Client: An arginine on a target helix stands out at this site, ringed by acidic and aromatic side chains from a 77-residue minibinder. The target is a PBECR4 domain-containing protein from Enterococcus.

Target sequence: MKLPYKTWLESWLFFEKNFLSKRVIFEYKCGNKVKALEVSFKKQHFSHLCGITYTRGAKQFVDDLKKKKVSPRHVIFNGNKAKIAQKEYCLENISLLLTDQVRICERGNFANLQFDHSVRTNREIFALTCLYTDNGYSVPNSLIDLRTEKSNSKVFKKSFPVTTIYYIDRKTREKHIIF

Starting binder: SSEDERKLEIIRPALQEIAEEWQEHLAALREEKGDTVTLEQFVYYMIFQNANKMGLKLTEEQADKLAVEFMELIKQH

Consultant: That is target R73. Binder residues E40, Q41 and Y44 lie against it, while E60 and D64 form salt bridges with it. Every structure and binding outcome here is computed, with nothing measured. Each variant is compared with the baseline, meaning the best design so far.

Client: I need a binder at least as good as the baseline. Does the T36L variant clear that bar?

Consultant: Yes, it is predicted to surpass it. In this binder loop, threonine only grazes target M1, F77 and G79, whereas leucine rests against N80 and K81. The longer nonpolar side chain probably reaches a surface that threonine cannot. T36L joins the baseline.

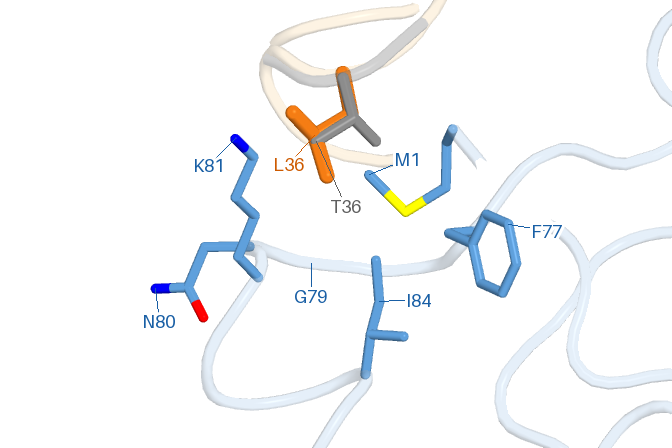
T36L, with the old side chain in gray, the new one in orange, and target residues including G79, N80 and K81 in blue. Throughout, dashed lines are the polar contacts of just the one model drawn; some don't hold up in repeat predictions, and the text doesn't count them.

Client: Does E21N improve complementarity at the interface?

Consultant: No, predicted binding is about the same. Neither glutamate nor asparagine keeps a contact with the target from this binder loop, so the charge appears to matter little. The baseline retains E21.

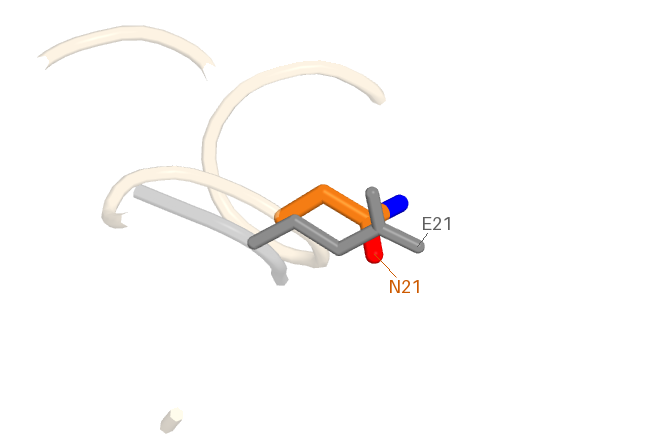
E21N, with no target residue near enough to draw.

Client: In what direction, if any, would Y44D/F48Q/E60Q move binding?

Consultant: Sharply downward, by prediction. On binder helix 3, Y44 lies against target R73 and H74 and hydrogen bonds to R73, while F48 covers target T55, R56 and H74. On helix 4, E60 forms salt bridges with both arginines and a hydrogen bond with H74. The variant has no reliable placement on the target and is set aside. Losing aromatic surface and charge pairing could explain that, but no single mutation can be blamed.

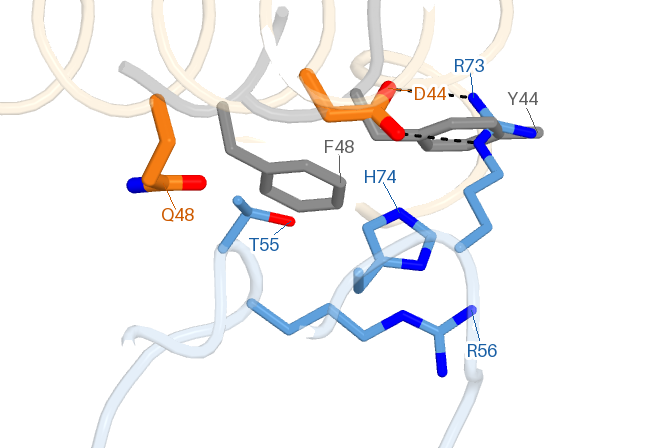
Y44D and F48Q beside target T55, R56, R73 and H74.

Client: Does Q16K strengthen binding to the target?

Consultant: No, modelled binding stays about the same. This position on binder helix 1 has no lasting target contact as glutamine or lysine, so the added positive charge seems to find no partner. Q16 stays.

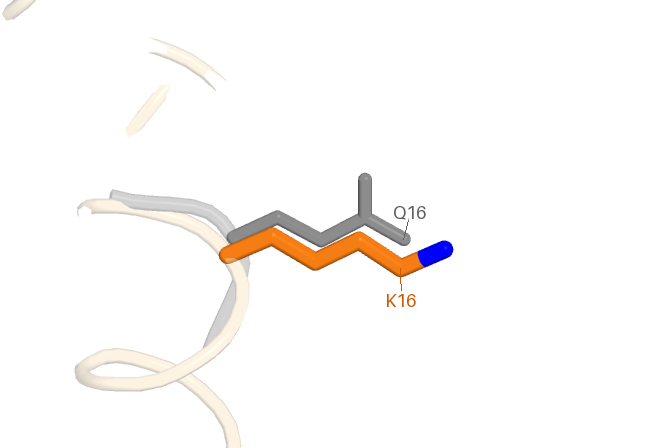
Q16K, with no target residue within drawing range.

Client: I'd welcome your opinion on whether V37S/F48Y/E60G pushes affinity up or down.

Consultant: Far down, in the prediction, so the baseline stands. Binder loop residue V37 only brushes target I76, but F48 and E60 both engage target R56 and H74. The variant makes the loop more polar, adds a hydroxyl to the ring and puts flexible glycine in place of a helical glutamate. Its bound position is too uncertain to show which change matters.

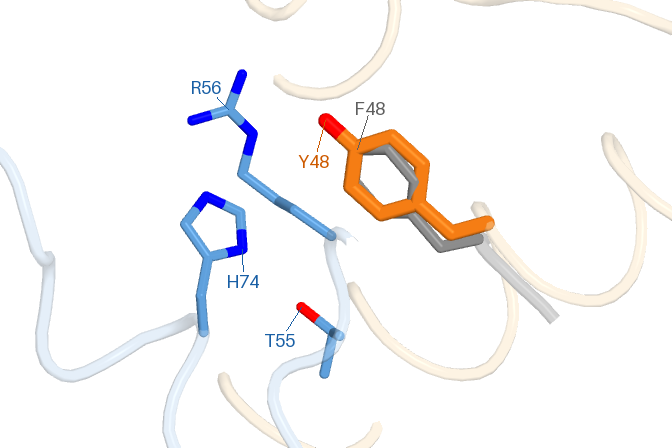
F48Y near target T55, R56 and H74, with the variant laid onto the baseline's pose.

Client: Is the L8I variant at least as good as the baseline?

Consultant: Yes, it is expected to roughly match it. The mutation moves a side-chain branch on binder helix 1, and neither isomer stays in touch with the target. With no clear gain, the baseline is unchanged.

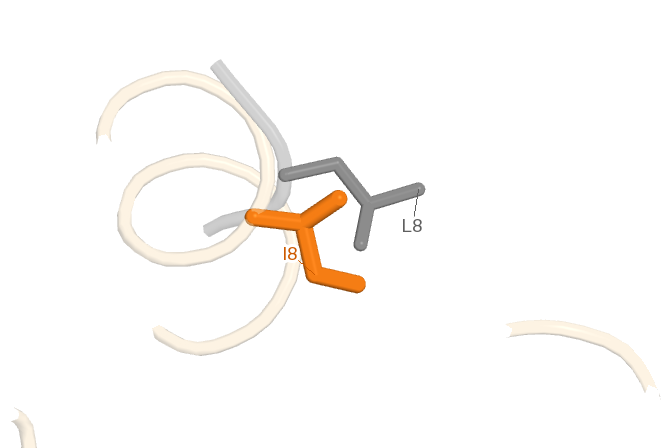
L8I, with no target residue close enough to appear.

Client: Does M54V improve the fit with the target?

Consultant: Yes, predicted binding improves, and M54V is carried forward with T36L. Neither methionine nor valine at this position on binder helix 3 makes a steady target contact, so the contacts do not explain the gain. An effect on the binder's own packing is one possibility.

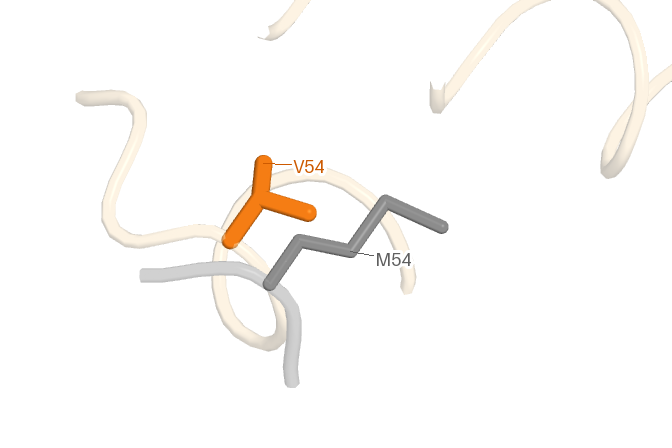
M54V, with no target residue near enough to show.

Client: Which way, if any, would E60Q alone move binding?

Consultant: In the model it stays about where it is. Glutamine gives up the salt bridges to target R56 and R73 and the packing against R56, but its amide still hydrogen bonds to target H74. That suggests the charge is dispensable when a polar side chain of similar length remains. The baseline keeps E60.

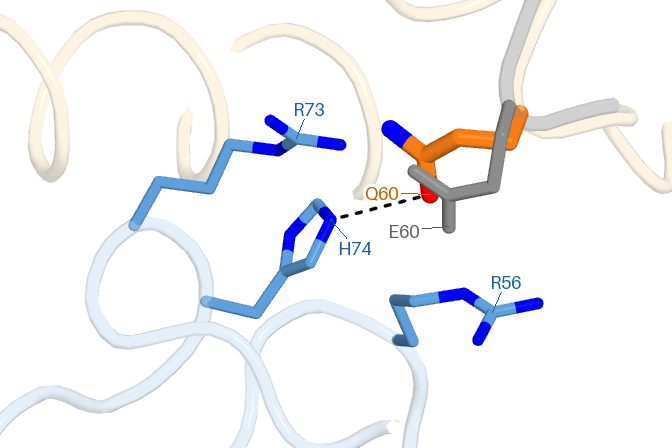
E60Q with target R56, R73 and H74.

Client: Does L36V make the binder hold the target more tightly?

Consultant: No, computed binding gets much weaker. Leucine lies against target N80 and K81, while valine meets I84 instead. Both are nonpolar, so reach and shape seem to be what count: valine is short and branches near the backbone, like the starting threonine. L36 stays.

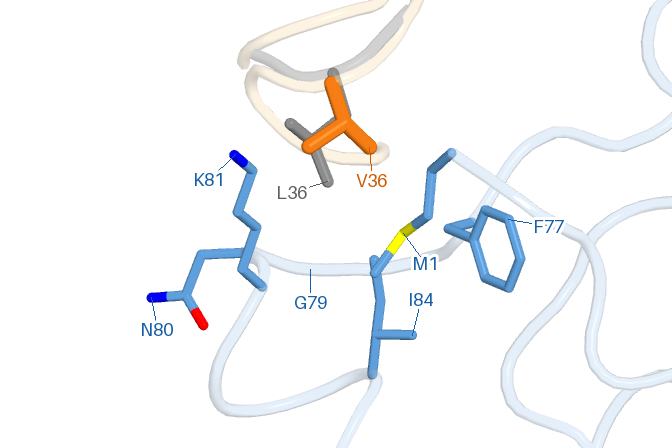
L36V among target residues including G79, N80, K81 and I84.

Client: Would you expect E40D to push affinity up or down?

Consultant: Down, according to the prediction. E40 on binder helix 3 lies along target R73, which aspartate scarcely reaches, and binder E60 also loses its packing against target R56. Since the charge is preserved, the likely cause is the shorter side chain. E40 is retained.

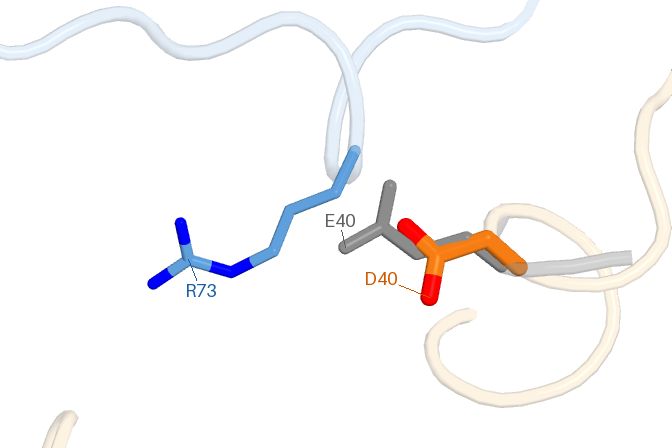
E40D next to target R73.

Client: I need to match the baseline or beat it. Does E40W/Y44F/E60D manage that?

Consultant: No, it is predicted to fall far short and is dropped. Each original residue contacts target R73. The variant puts a bulky ring at binder position 40, removes the hydroxyl at 44 and shortens the acid at 60. Together these may spoil the fit around the arginine, but no dependable bound arrangement emerges to confirm it.

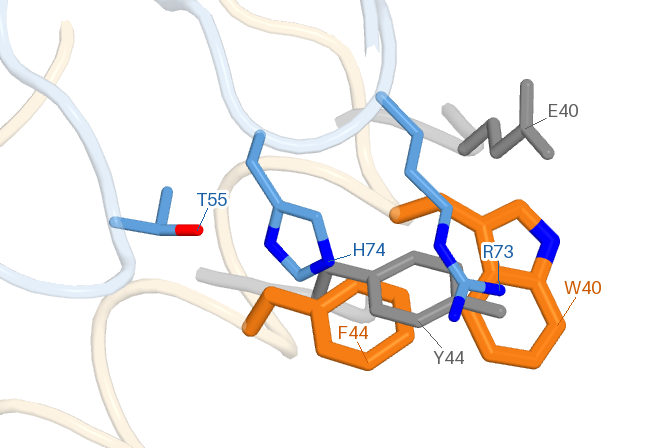
Y44F and E40W with target T55, R73 and H74.

Client: Does L29M/Y44F/D64I make the interface more complementary?

Consultant: No, modelled binding worsens greatly, and the baseline holds. L29 on binder helix 2 only skims target I76, Y44 rests on target R73 and H74, and binder D64 on helix 4 pairs with R73. Isoleucine cannot form that salt bridge, and the variant cannot be placed with confidence. It shares Y44F with the previous variant, which casts suspicion on that mutation without isolating it.

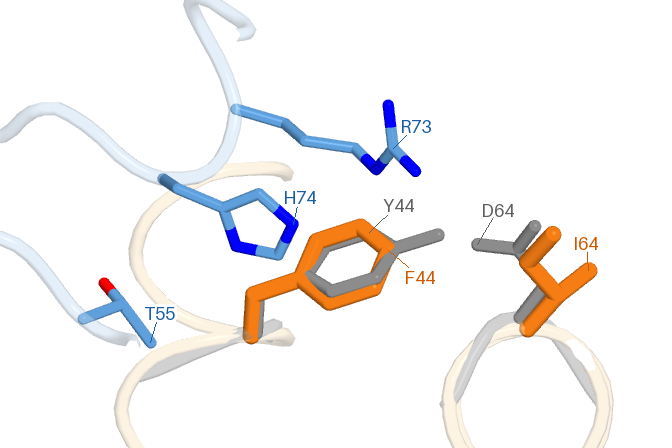
Y44F and D64I near target T55, R73 and H74, with the variant overlaid on the baseline's pose.

Client: Where, if anywhere, would E40Y/Q41Y/Y44D take binding?

Consultant: Steeply downward, as computed, so it is not kept. All of the original helix 3 residues lie against target R73, and Q41 also hydrogen bonds to the backbone of target P72 and V75. Such bonds need precise spacing, which tyrosine is unlikely to reproduce. The variant's placement is unresolved, however, and any of its mutations could contribute.

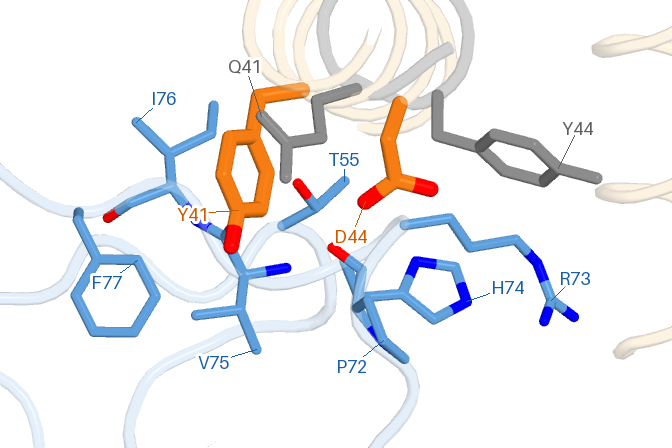
Q41Y and Y44D near target P72, R73, H74 and V75, with the variant superposed on the baseline's pose.

Client: Does K33I/Y44E/F48Y strengthen binding?

Consultant: No, binding is predicted to be far weaker. K33 on binder helix 2 hydrogen bonds to target T53, leans on T53 and I76, and makes a backbone-to-backbone hydrogen bond with target G79. Isoleucine lacks lysine's reach and polar tip, and the other mutations alter the aromatic cover over target H74. No trustworthy complex emerges, the effects cannot be separated, and the baseline remains.

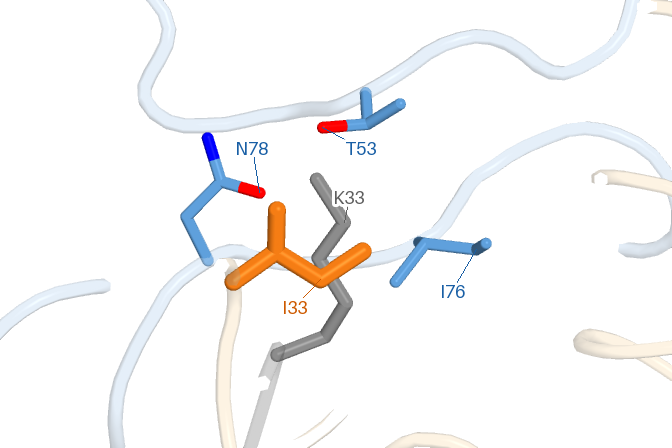
K33I beside target T53, I76 and N78.

Client: What is your view of Y44E by itself: affinity up or down?

Consultant: Down by a wide margin, in the model. Tyrosine spreads its ring against target R73 and H74, and with glutamate the binder has no convincing placement. An acid might look attractive beside arginine, but binder E40, E60 and D64 already surround it, and the position seems to need a broad ring. Y44 stays. This mutation alone could account for the previous result.

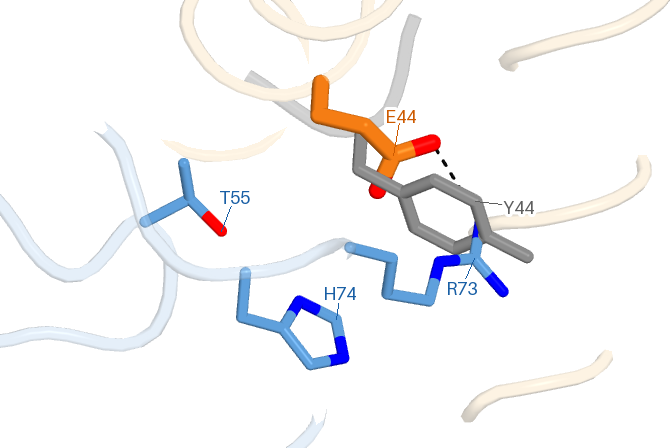
Y44E with target T55, R73 and H74.

Client: Does the L36G variant meet the standard set by the baseline?

Consultant: No, its predicted binding falls far below it. Glycine removes the side chain that meets target N80 and K81 and may also loosen the loop, and the bound position becomes uncertain. Alongside threonine and valine, this points to a need for leucine's reach, and L36 is kept.

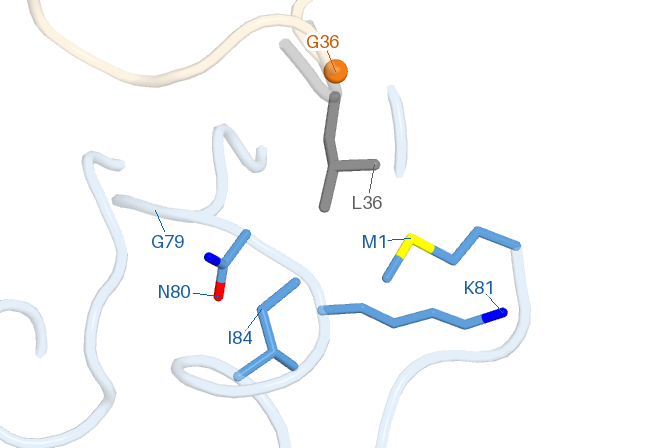
L36G near target M1, G79, N80, K81 and I84.

Client: Does L8I/F48G/V68K improve complementarity with the target?

Consultant: Yes, computed binding improves, and this variant becomes the baseline. Phenylalanine covers target T55, R56 and H74, while glycine only grazes T55. Elsewhere, binder Q41 gains packing against target I76, binder Y44 reaches target T55, and binder loop residue K57 hydrogen bonds to target Q60. In exchange, binder K33 and L36 lose their packing against target T53 and K81, respectively.

Removing the ring may let the binder settle differently, but F48G is not isolated. Position 8 on helix 1 and position 68 on helix 4 have no steady target contact before or after. L8I alone is about neutral on an earlier baseline, and V68K could act indirectly.

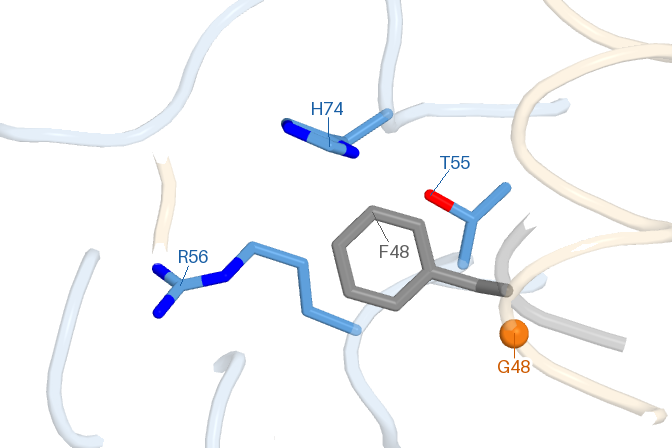
F48G beside target T55, R56 and H74.

Client: In what direction would G34L/Q41M/E60W shift binding, if at all?

Consultant: Far downward, by prediction, so the baseline is unchanged. Binder loop residue G34 lightly touches target G79, and leucine could crowd that spot. Methionine cannot reproduce the amide's hydrogen bonds from Q41 to the backbone of target P72 and V75. Tryptophan adds bulk where E60 meets target R56, R73 and H74. Each is a plausible cost, but the variant has no reliable bound structure to tell them apart.

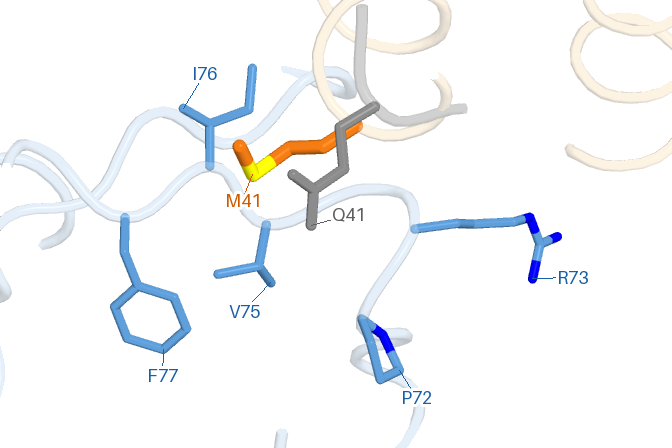
Q41M near target P72, R73, V75, I76 and F77, with the variant laid onto the baseline's pose.

Client: Which design is best overall?

Consultant: The one carrying L8I/T36L/F48G/M54V/V68K. It is predicted to bind far better than the start, and its interface is modelled with confidence.

Final binder: SSEDERKIEIIRPALQEIAEEWQEHLAALREEKGDLVTLEQFVYYMIGQNANKVGLKLTEEQADKLAKEFMELIKQH

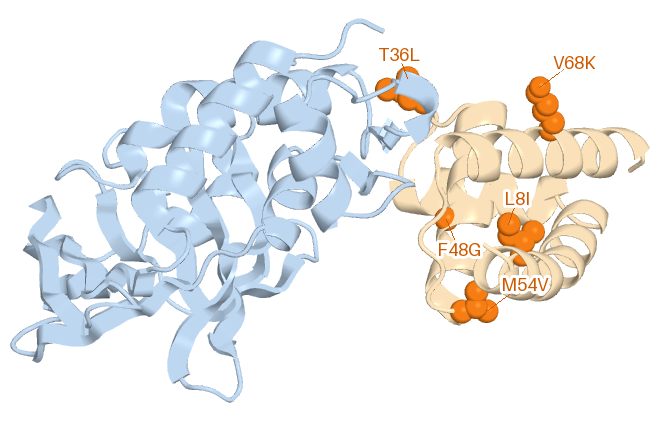
The whole final complex, with the target in pale blue, the binder in pale orange and the side chains that differ from the start as orange spheres.

Client: What does this target want from a binder, then?

Consultant: The predictions favor a close fit around target R73 and H74, plus a nonpolar contact with the target loop at N80. Single mutations give the firmest support to tyrosine at binder position 44, glutamate over the shorter aspartate at 40, and leucine at 36. Position 60 accepts glutamate or glutamine, both of which hydrogen bond to target H74.

The best model also uses binder Q41 to hydrogen bond to the target backbone, K33 and Y45 against target T53 and I76, binder D64 to pair with R73, and K57 to reach target Q60, though no variant tests these individually. Position 48 needs no ring, at least alongside L8I/V68K, and valine is favored over methionine at 54 for reasons the contacts leave open.

The predictions argue against glutamate in place of the ring at 44, short side chains at 36, a shorter acid at 40, and replacing several of the residues around target R73 at once.